# Nanobody variants against a GIY-YIG domain-containing protein

The starting design is a 120-residue nanobody (VHH) that sits across helices, strands and loops of its target, a GIY-YIG domain-containing protein.

Target sequence: MGERAASHPNGCRVGLLMYYAYLLLCADGSLYAGYTDELLKRLSNHNAGHGAKYTKGRLPVSLVYWEAFETKSQAMRRECAIKKLKRAEKLALIREKEADN

Starting design: QVQLQESGGGLVQPGGSLRLSCAASGFTLSLDQMSWVRQAPGEGREWVSSIFGDEGFTYYADSVKGRFTIARDNVKNTLYLLMDSLKSDDTAVYYCARAGLIEDRYAWSWGQGTQVTVSS

Structure prediction before any mutation:
């Protein structure tokens, strides 16, 4: 499916945009799925209360899973798929990511 | 079991500095998302800063950018908040918070908090 994820805090603006599907763990224990082209900025906006209505009432939030894609369509499709997963399946994704340590 | 214990709070004059510590046990600090969250009297909780990933990515609330630094020491399993150029509106109880696995769930854990008072 997606390629090995890469993180680019200082990402290049020209001709290299990565798109991310991600999961946040909210303060009430719920999981929130989203997509973005600026992962760190999106996390900062969520925690500042400027991200989404769902997360604003459940701060702080923590990034617990992410995948990088070359196109917006790929990331959006993956976000949609993640949203349809049962909680246990979402947790399995998170555990697979942590097992790479 | 997961335990978080904050320390290093105190009374400081405006423009001063403090270093908060959060001693962690029952989990490996580098694997979990760690945050500082503060609560001033009569107000809701306000997120301050977080560090995540084994790369140690950090991010900050706009109100503290350039003045506060979050850091961790994985050998001592301790999270820090270095606070410089303190202002009176930084007065709050500061909580260390962890997002990670607790038994069979991903959840947030909180310390008891440490008081920071910035008085003119």
């Amino acid at each position: 499916m997606g390629e090995r994820a890469a993180s680019h805090p200082n990402g290049c603006r020209v001709g290299l945009l990565m798109y991310y599907a991600y999961l946040l763990l909210c303060a009430d224990g719920s999981l929130y799925a989203g997509y973005t082209d600026e992962l760190l900025k999106r996390l900062s906006n969520h925690n500042a209360g400027h991200g989404a209505k769902y997360t604003k009432g459940r701060l702080p939030v923590s990034l617990v899973y992410w995948e990088a894609f070359e196109t917006k369509s790929q990331a959006m499709r993956r976000e949609c798929a993640i949203k349809k997963l049962k909680r246990a399946e979402k947790l399995a994704l998170i555990r697979e990511k942590e097992a790479d340590n | 079991q997961v335990q978080l214990q904050e320390s290093g709070g105190g009374l400081v004059q405006p423009g001063g500095s403090l270093r908060l510590s959060c001693a962690a046990s029952g989990f490996t600090l580098s694997l979990d998302q760690m945050s500082w969250v503060r609560q001033a009297p009569g107000e809701g909780r306000e997120w301050v800063s977080s560090i995540f990933g084994d790369e140690g990515f950090t991010y900050y609330a706009d109100s503290v950018k350039g003045r506060f630094t979050i850091a961790r020491d994985n050998v001592k399993n301790t999270l820090y908040l270095l606070m410089d150029s303190l202002k009176s509106d930084d007065t709050a109880v500061y909580y260390c918070a962890r997002a990670g696995l607790i038994e069979d769930r991903y959840a947030w854990s909180w310390g008891q908090g440490t008081q920071v008072t910035v008085s003119s």

All structures and effects on binding described here are computed, not measured in a laboratory. Numbering is sequential along each chain and follows no antibody scheme.

In the binder's CDR3, W108 lies against target L25, A27 and P60 to S62, while Y106 meets target L25, L91, I94 and E98, hydrogen-bonding to the last. In CDR2, F52 touches target L63, F57 touches target P9 and L40, and Y59 touches target L43 and S44. CDR1 residue Q33 contacts target S62 and L63. From the framework, V37 and W110 rest on target P60, and W47 on target S44 and N47.

Each mutant is built on and compared with the template, the best design so far. Mutations always refer to the binder.

## 1. F52->W

This mutation enlarges the CDR2 ring that touches target L63. Predicted engagement of the target intensifies greatly, and the mutant becomes the template. W52 contacts target L40, L43, L63 and W66 and hydrogen-bonds to the L63 backbone. The indole probably suits this hydrophobic patch because it combines a broad face with an NH donor.

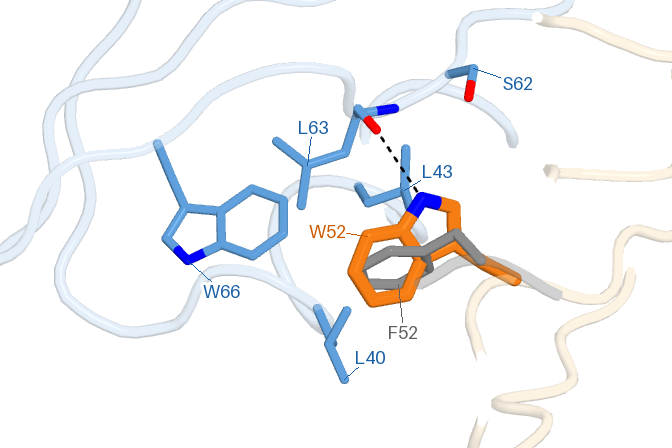
F52->W beside target L40, L43, L63 and W66, with the old side chain gray, the new one orange and target residues blue. In every panel, a dashed line is a polar contact in that particular model; the text counts only contacts that most of the models share.

## 2. W52->F/W108->F

Phenylalanine replaces both binder W52, on the hydrophobic patch, and W108, which hydrogen-bonds to the backbone of target L25 and C26. Carrying these mutations, the modelled complex appears far less stable than with the template. The new rings keep most neighbours but lack the backbone bonds, a plausible cause that cannot be apportioned between them.

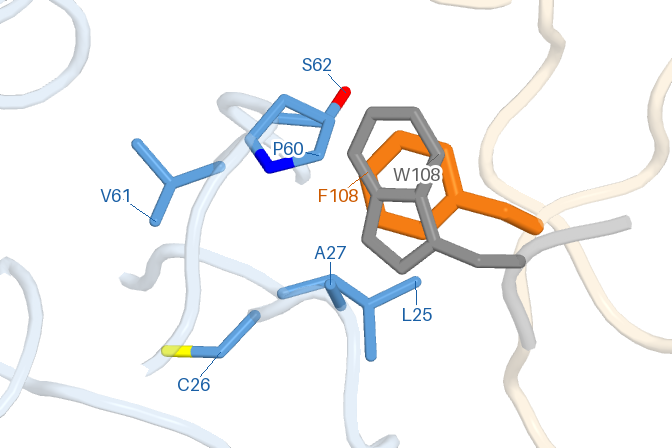
W108->F among target L25 to A27 and P60 to S62.

## 3. W52->I/A107->Y

Binder W52 spans target L40, L43, L63 and W66, whereas A107 in CDR3 only grazes target L25. When isoleucine and tyrosine are introduced, the predicted complex is much weaker. No reliable pose emerges, so contacts cannot show whether losing the indole or adding bulk at 107 is responsible.

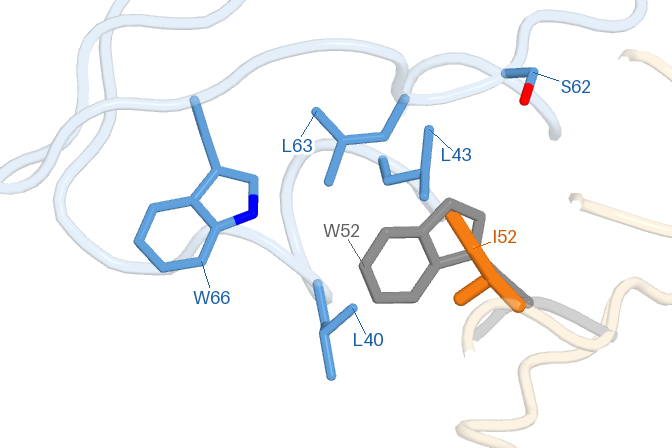
W52->I with target L40, L43, L63 and W66.

## 4. Y106->F

This mutation removes the hydroxyl from a CDR3 ring lying against target L25, I94 and E98. Incorporating it is expected to reduce affinity. F106 keeps target L25 and I94 but loses E98, and binder Y59 parts from target N47. The hydroxyl likely suits the acidic edge of this otherwise nonpolar surface.

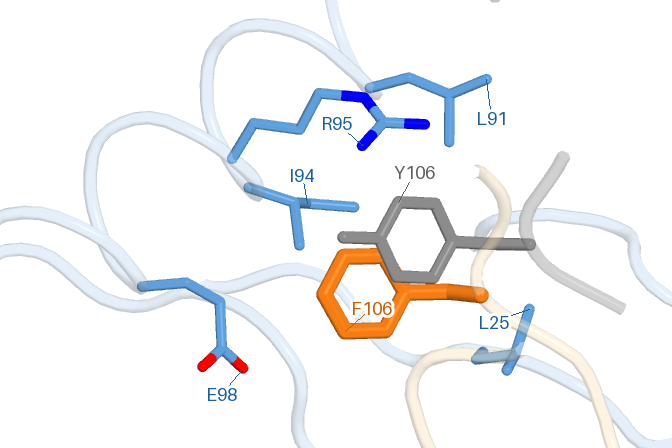
Y106->F with target L25, L91, I94 and E98.

## 5. Q33->T/W52->Y

In the template, binder Q33 touches target S62 and hydrogen-bonds to the V61 backbone, while W52 bonds to the target's L63 backbone. Computed engagement by the Q33->T/W52->Y variant wanes sharply. The pose shifts: T33 bonds to target S62 and the L63 backbone, and Y52 meets target L63, V64 and W66. Leaving target L40 and L43 may be costly, though neither mutation is isolated.

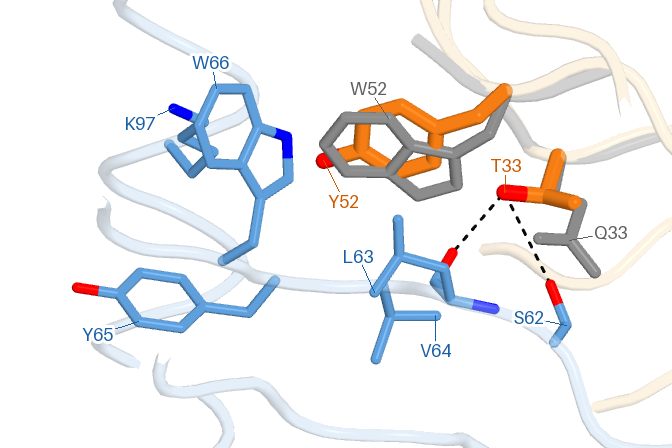
Q33->T/W52->Y with target S62 to W66 and K97, the old binder laid onto the new pose.

## 6. E55->R

This mutation reverses the charge of a CDR2 residue with no lasting target contact. Carrying it, the modelled complex appears about as stable as before, and the template stands. R55 also finds no steady partner, which probably explains why its charge matters little.

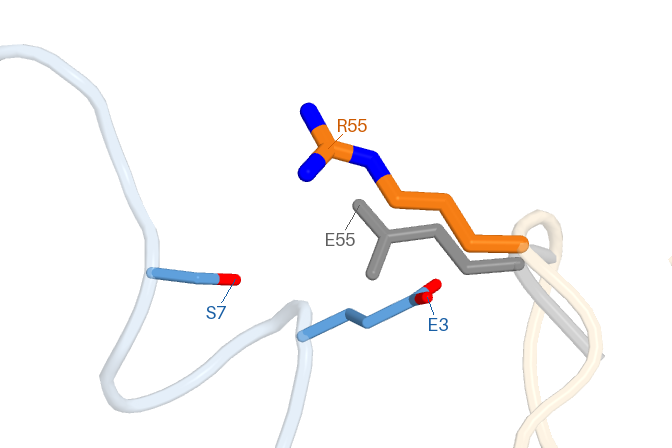
E55->R with target E3 and S7.

## 7. E55->R/R105->D

Neither binder E55 nor R105, in CDR3, holds a steady contact with the target. When both charges are reversed, the predicted complex is tighter, and both mutations enter the template. D105 forms a salt bridge with target R87, while R55 stays unpaired. Since E55->R alone makes little difference, the gain probably comes from offering target R87 an opposite charge.

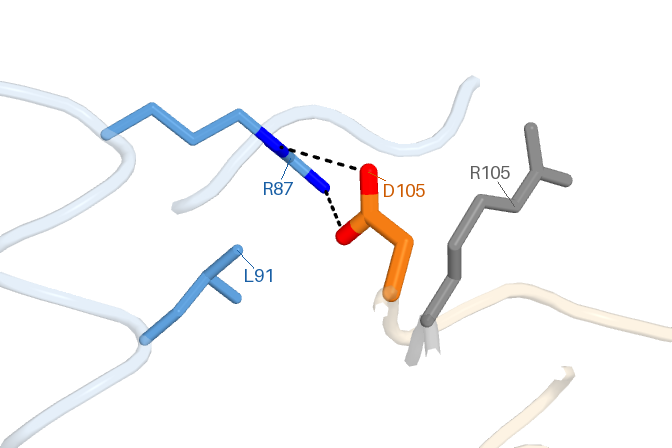
R105->D with target R87 and L91.

## 8. D105->M

Methionine replaces the aspartate paired with target R87. Incorporating it is predicted to lower affinity. M105 merely brushes target R95, which seems poor compensation for the salt bridge.

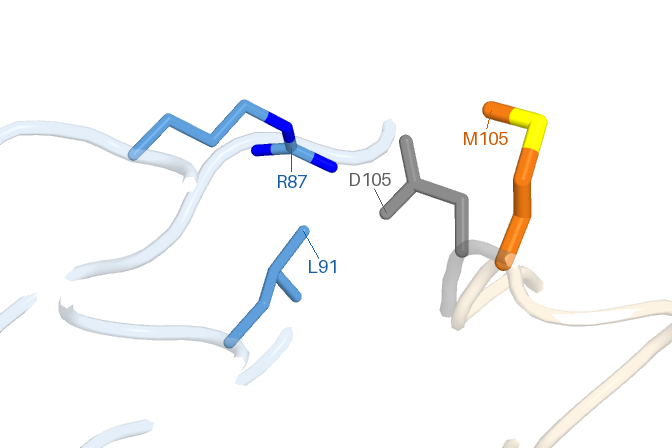
D105->M with target R87 and L91.

## 9. D105->P

Proline replaces the same partner of target R87. Modelled engagement by this variant falls steeply. P105 rests on target L91, but the salt bridge disappears, binder Y106 leaves target L25 and I94, and binder W108 loses its bond to the target's L25 backbone. Proline's constrained backbone may distort CDR3, adding to the cost of the lost charge.

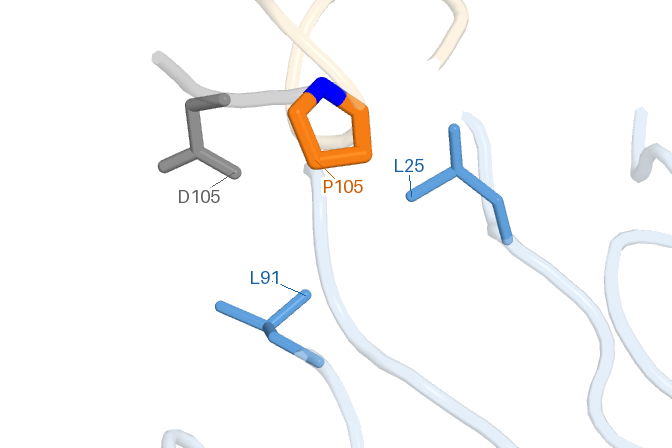
D105->P with target L25 and L91, the old binder superposed on the new pose.

## 10. F57->M

A flexible chain replaces the CDR2 ring resting on target L40. Carrying F57->M, the computed complex appears much less stable. M57 still touches target L40, but binder W47 loses target A48, binder W52 loses target L43, and binder Y59 loses its hydrogen bond to target N47. The rigid ring may brace these neighbours against the helix.

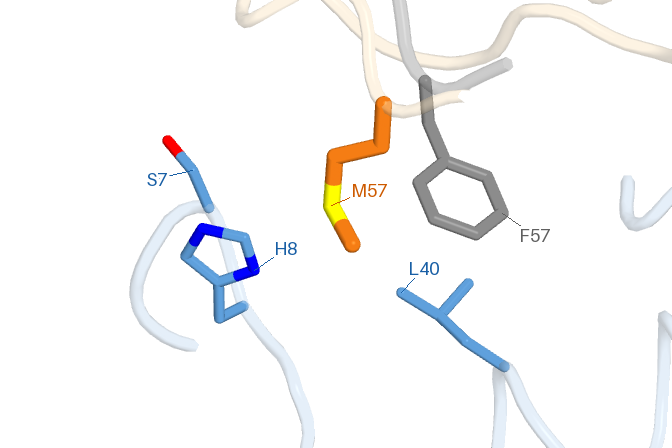
F57->M with target S7, H8 and L40.

## 11. W52->F/W108->F

The tryptophans bonded to the target backbone at L63, L25 and C26 are replaced again, now in the template containing R55 and D105. When the pair is introduced, the predicted complex is far weaker. Most packing again survives without the hydrogen bonds, suggesting that the added salt bridge cannot make up for them.

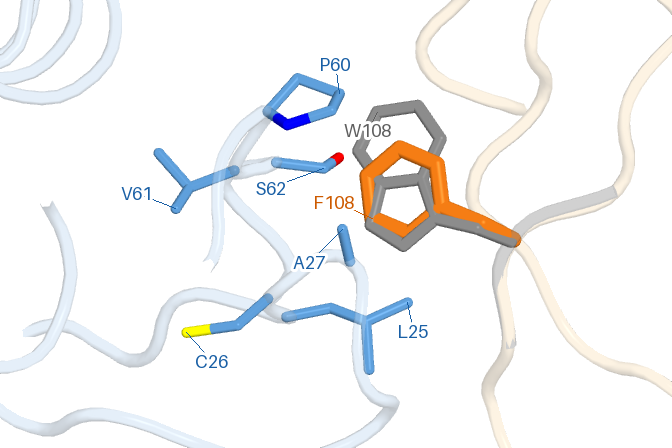
W108->F beside target L25 to A27 and P60 to S62.

## 12. L101->R

Arginine replaces a CDR3 leucine that has no consistent target partner. Incorporating it is expected to boost affinity, and this mutant becomes the template. R101 forms a salt bridge with target E98 and lies against target R95. The new attraction and packing apparently outweigh repulsion between the arginines.

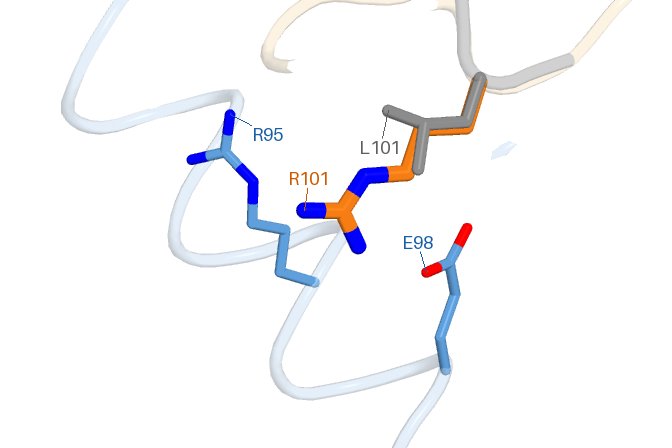
L101->R with target R95 and E98.

## 13. W52->M

Methionine replaces the indole covering target L40, L43, L63 and W66. Predicted engagement by this variant wanes. M52 touches only target L43 and makes no backbone hydrogen bond, so hydrophobic character alone seems insufficient to match tryptophan.

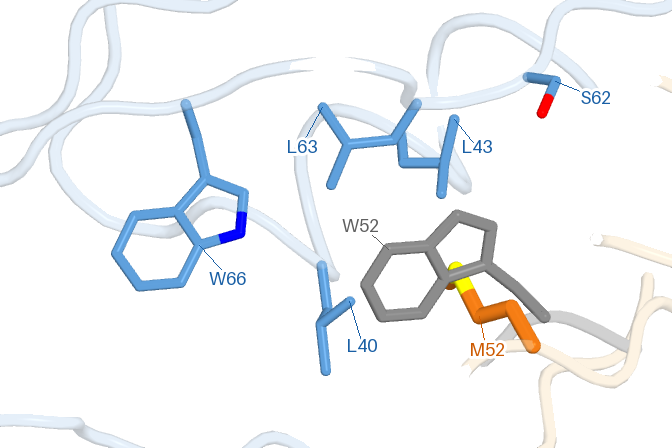
W52->M with target L40, L43, L63 and W66.

## 14. Q33->V/D105->Q

Binder Q33 bonds to the backbone of target V61, and binder D105 pairs with target R87. Carrying valine and glutamine instead, the modelled complex appears far less stable. V33 only skims target S62 and L63, and Q105 trades the salt bridge for a hydrogen bond. Binder W52 also loses target L43 and its bond to the L63 backbone. Either mutation could contribute.

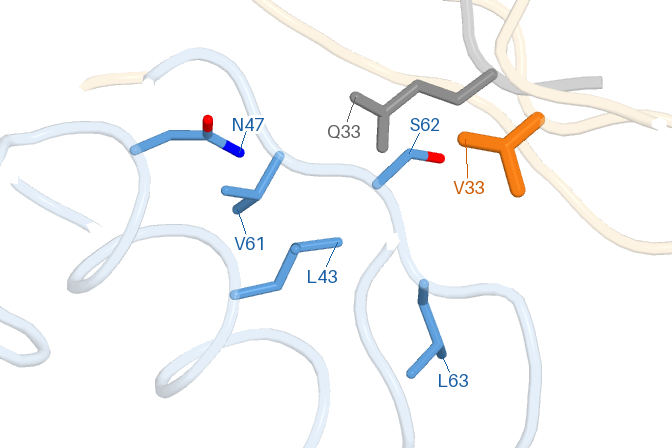
Q33->V with target L43, N47 and V61 to L63.

## 15. W108->A

This mutation removes the indole lying among target L25 to A27 and P60 to S62. When it is introduced, the computed complex is much weaker. The binder cannot be placed with confidence, which suggests that W108 anchors the interface.

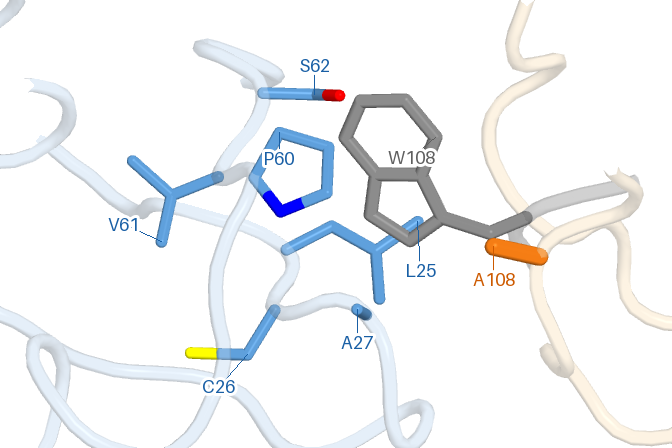
W108->A with target L25 to A27 and P60 to S62.

## 16. Y106->Q

Glutamine replaces the tyrosine that contacts target L25, L91 and I94 and hydrogen-bonds to target E98. Incorporating it is predicted to cut affinity severely. Q106 scarcely reaches target L25, and binder R101 and D104 lose contact with target R95. A polar group without the ring apparently cannot hold CDR3 against this helix.

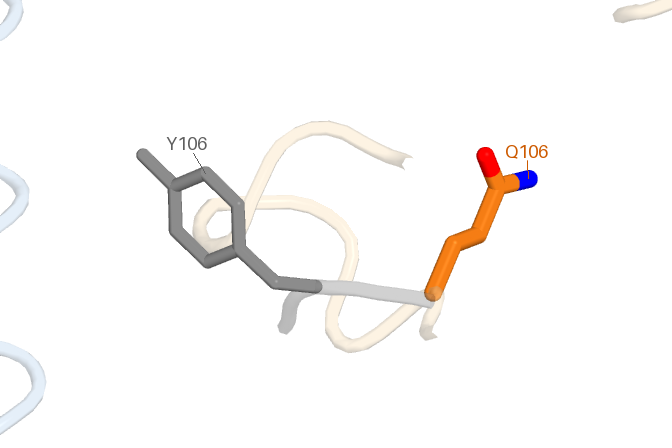
Y106->Q, with the old binder laid onto the new pose and no target residue drawn.

## The final design and the target's preferences

The best design is mutant 12, which carries F52->W/E55->R/L101->R/R105->D. It is predicted to bind far better than the starting design, and its interface is modelled with confidence.

Final design: QVQLQESGGGLVQPGGSLRLSCAASGFTLSLDQMSWVRQAPGEGREWVSSIWGDRGFTYYADSVKGRFTIARDNVKNTLYLLMDSLKSDDTAVYYCARAGRIEDDYAWSWGQGTQVTVSS

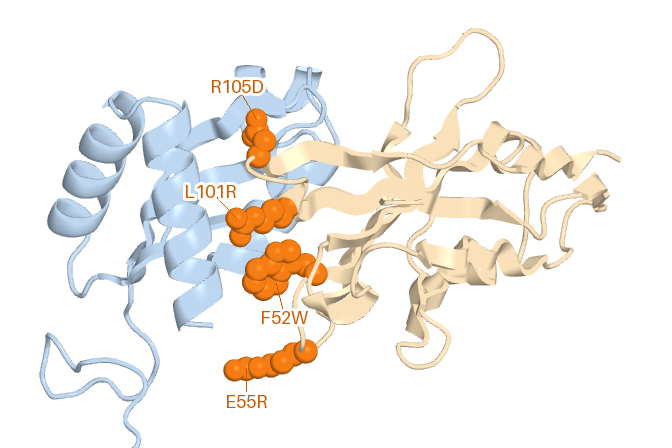
The final complex, with the target pale blue, the binder pale orange and side chains that differ from the start as orange spheres.

The predictions favor an aromatic core that also supplies hydrogen bonds. Tryptophan suits binder position 52, over target L40, L43, L63 and W66, and position 108, between the target segments around L25 and P60. At both, it bonds to the target backbone. Binder position 106 does best with tyrosine's ring and hydroxyl together, and position 57 prefers phenylalanine to methionine. Glutamine at binder position 33 seems worth keeping, although it is only changed alongside other mutations.

Around this core, the predictions favor complementary charges in CDR3: aspartate at 105 for target R87 and arginine at 101 for target E98. The charge at binder position 55 appears unimportant. They disfavor shrinking the aromatic side chains, removing the negative charge at 105 and, especially, placing proline there.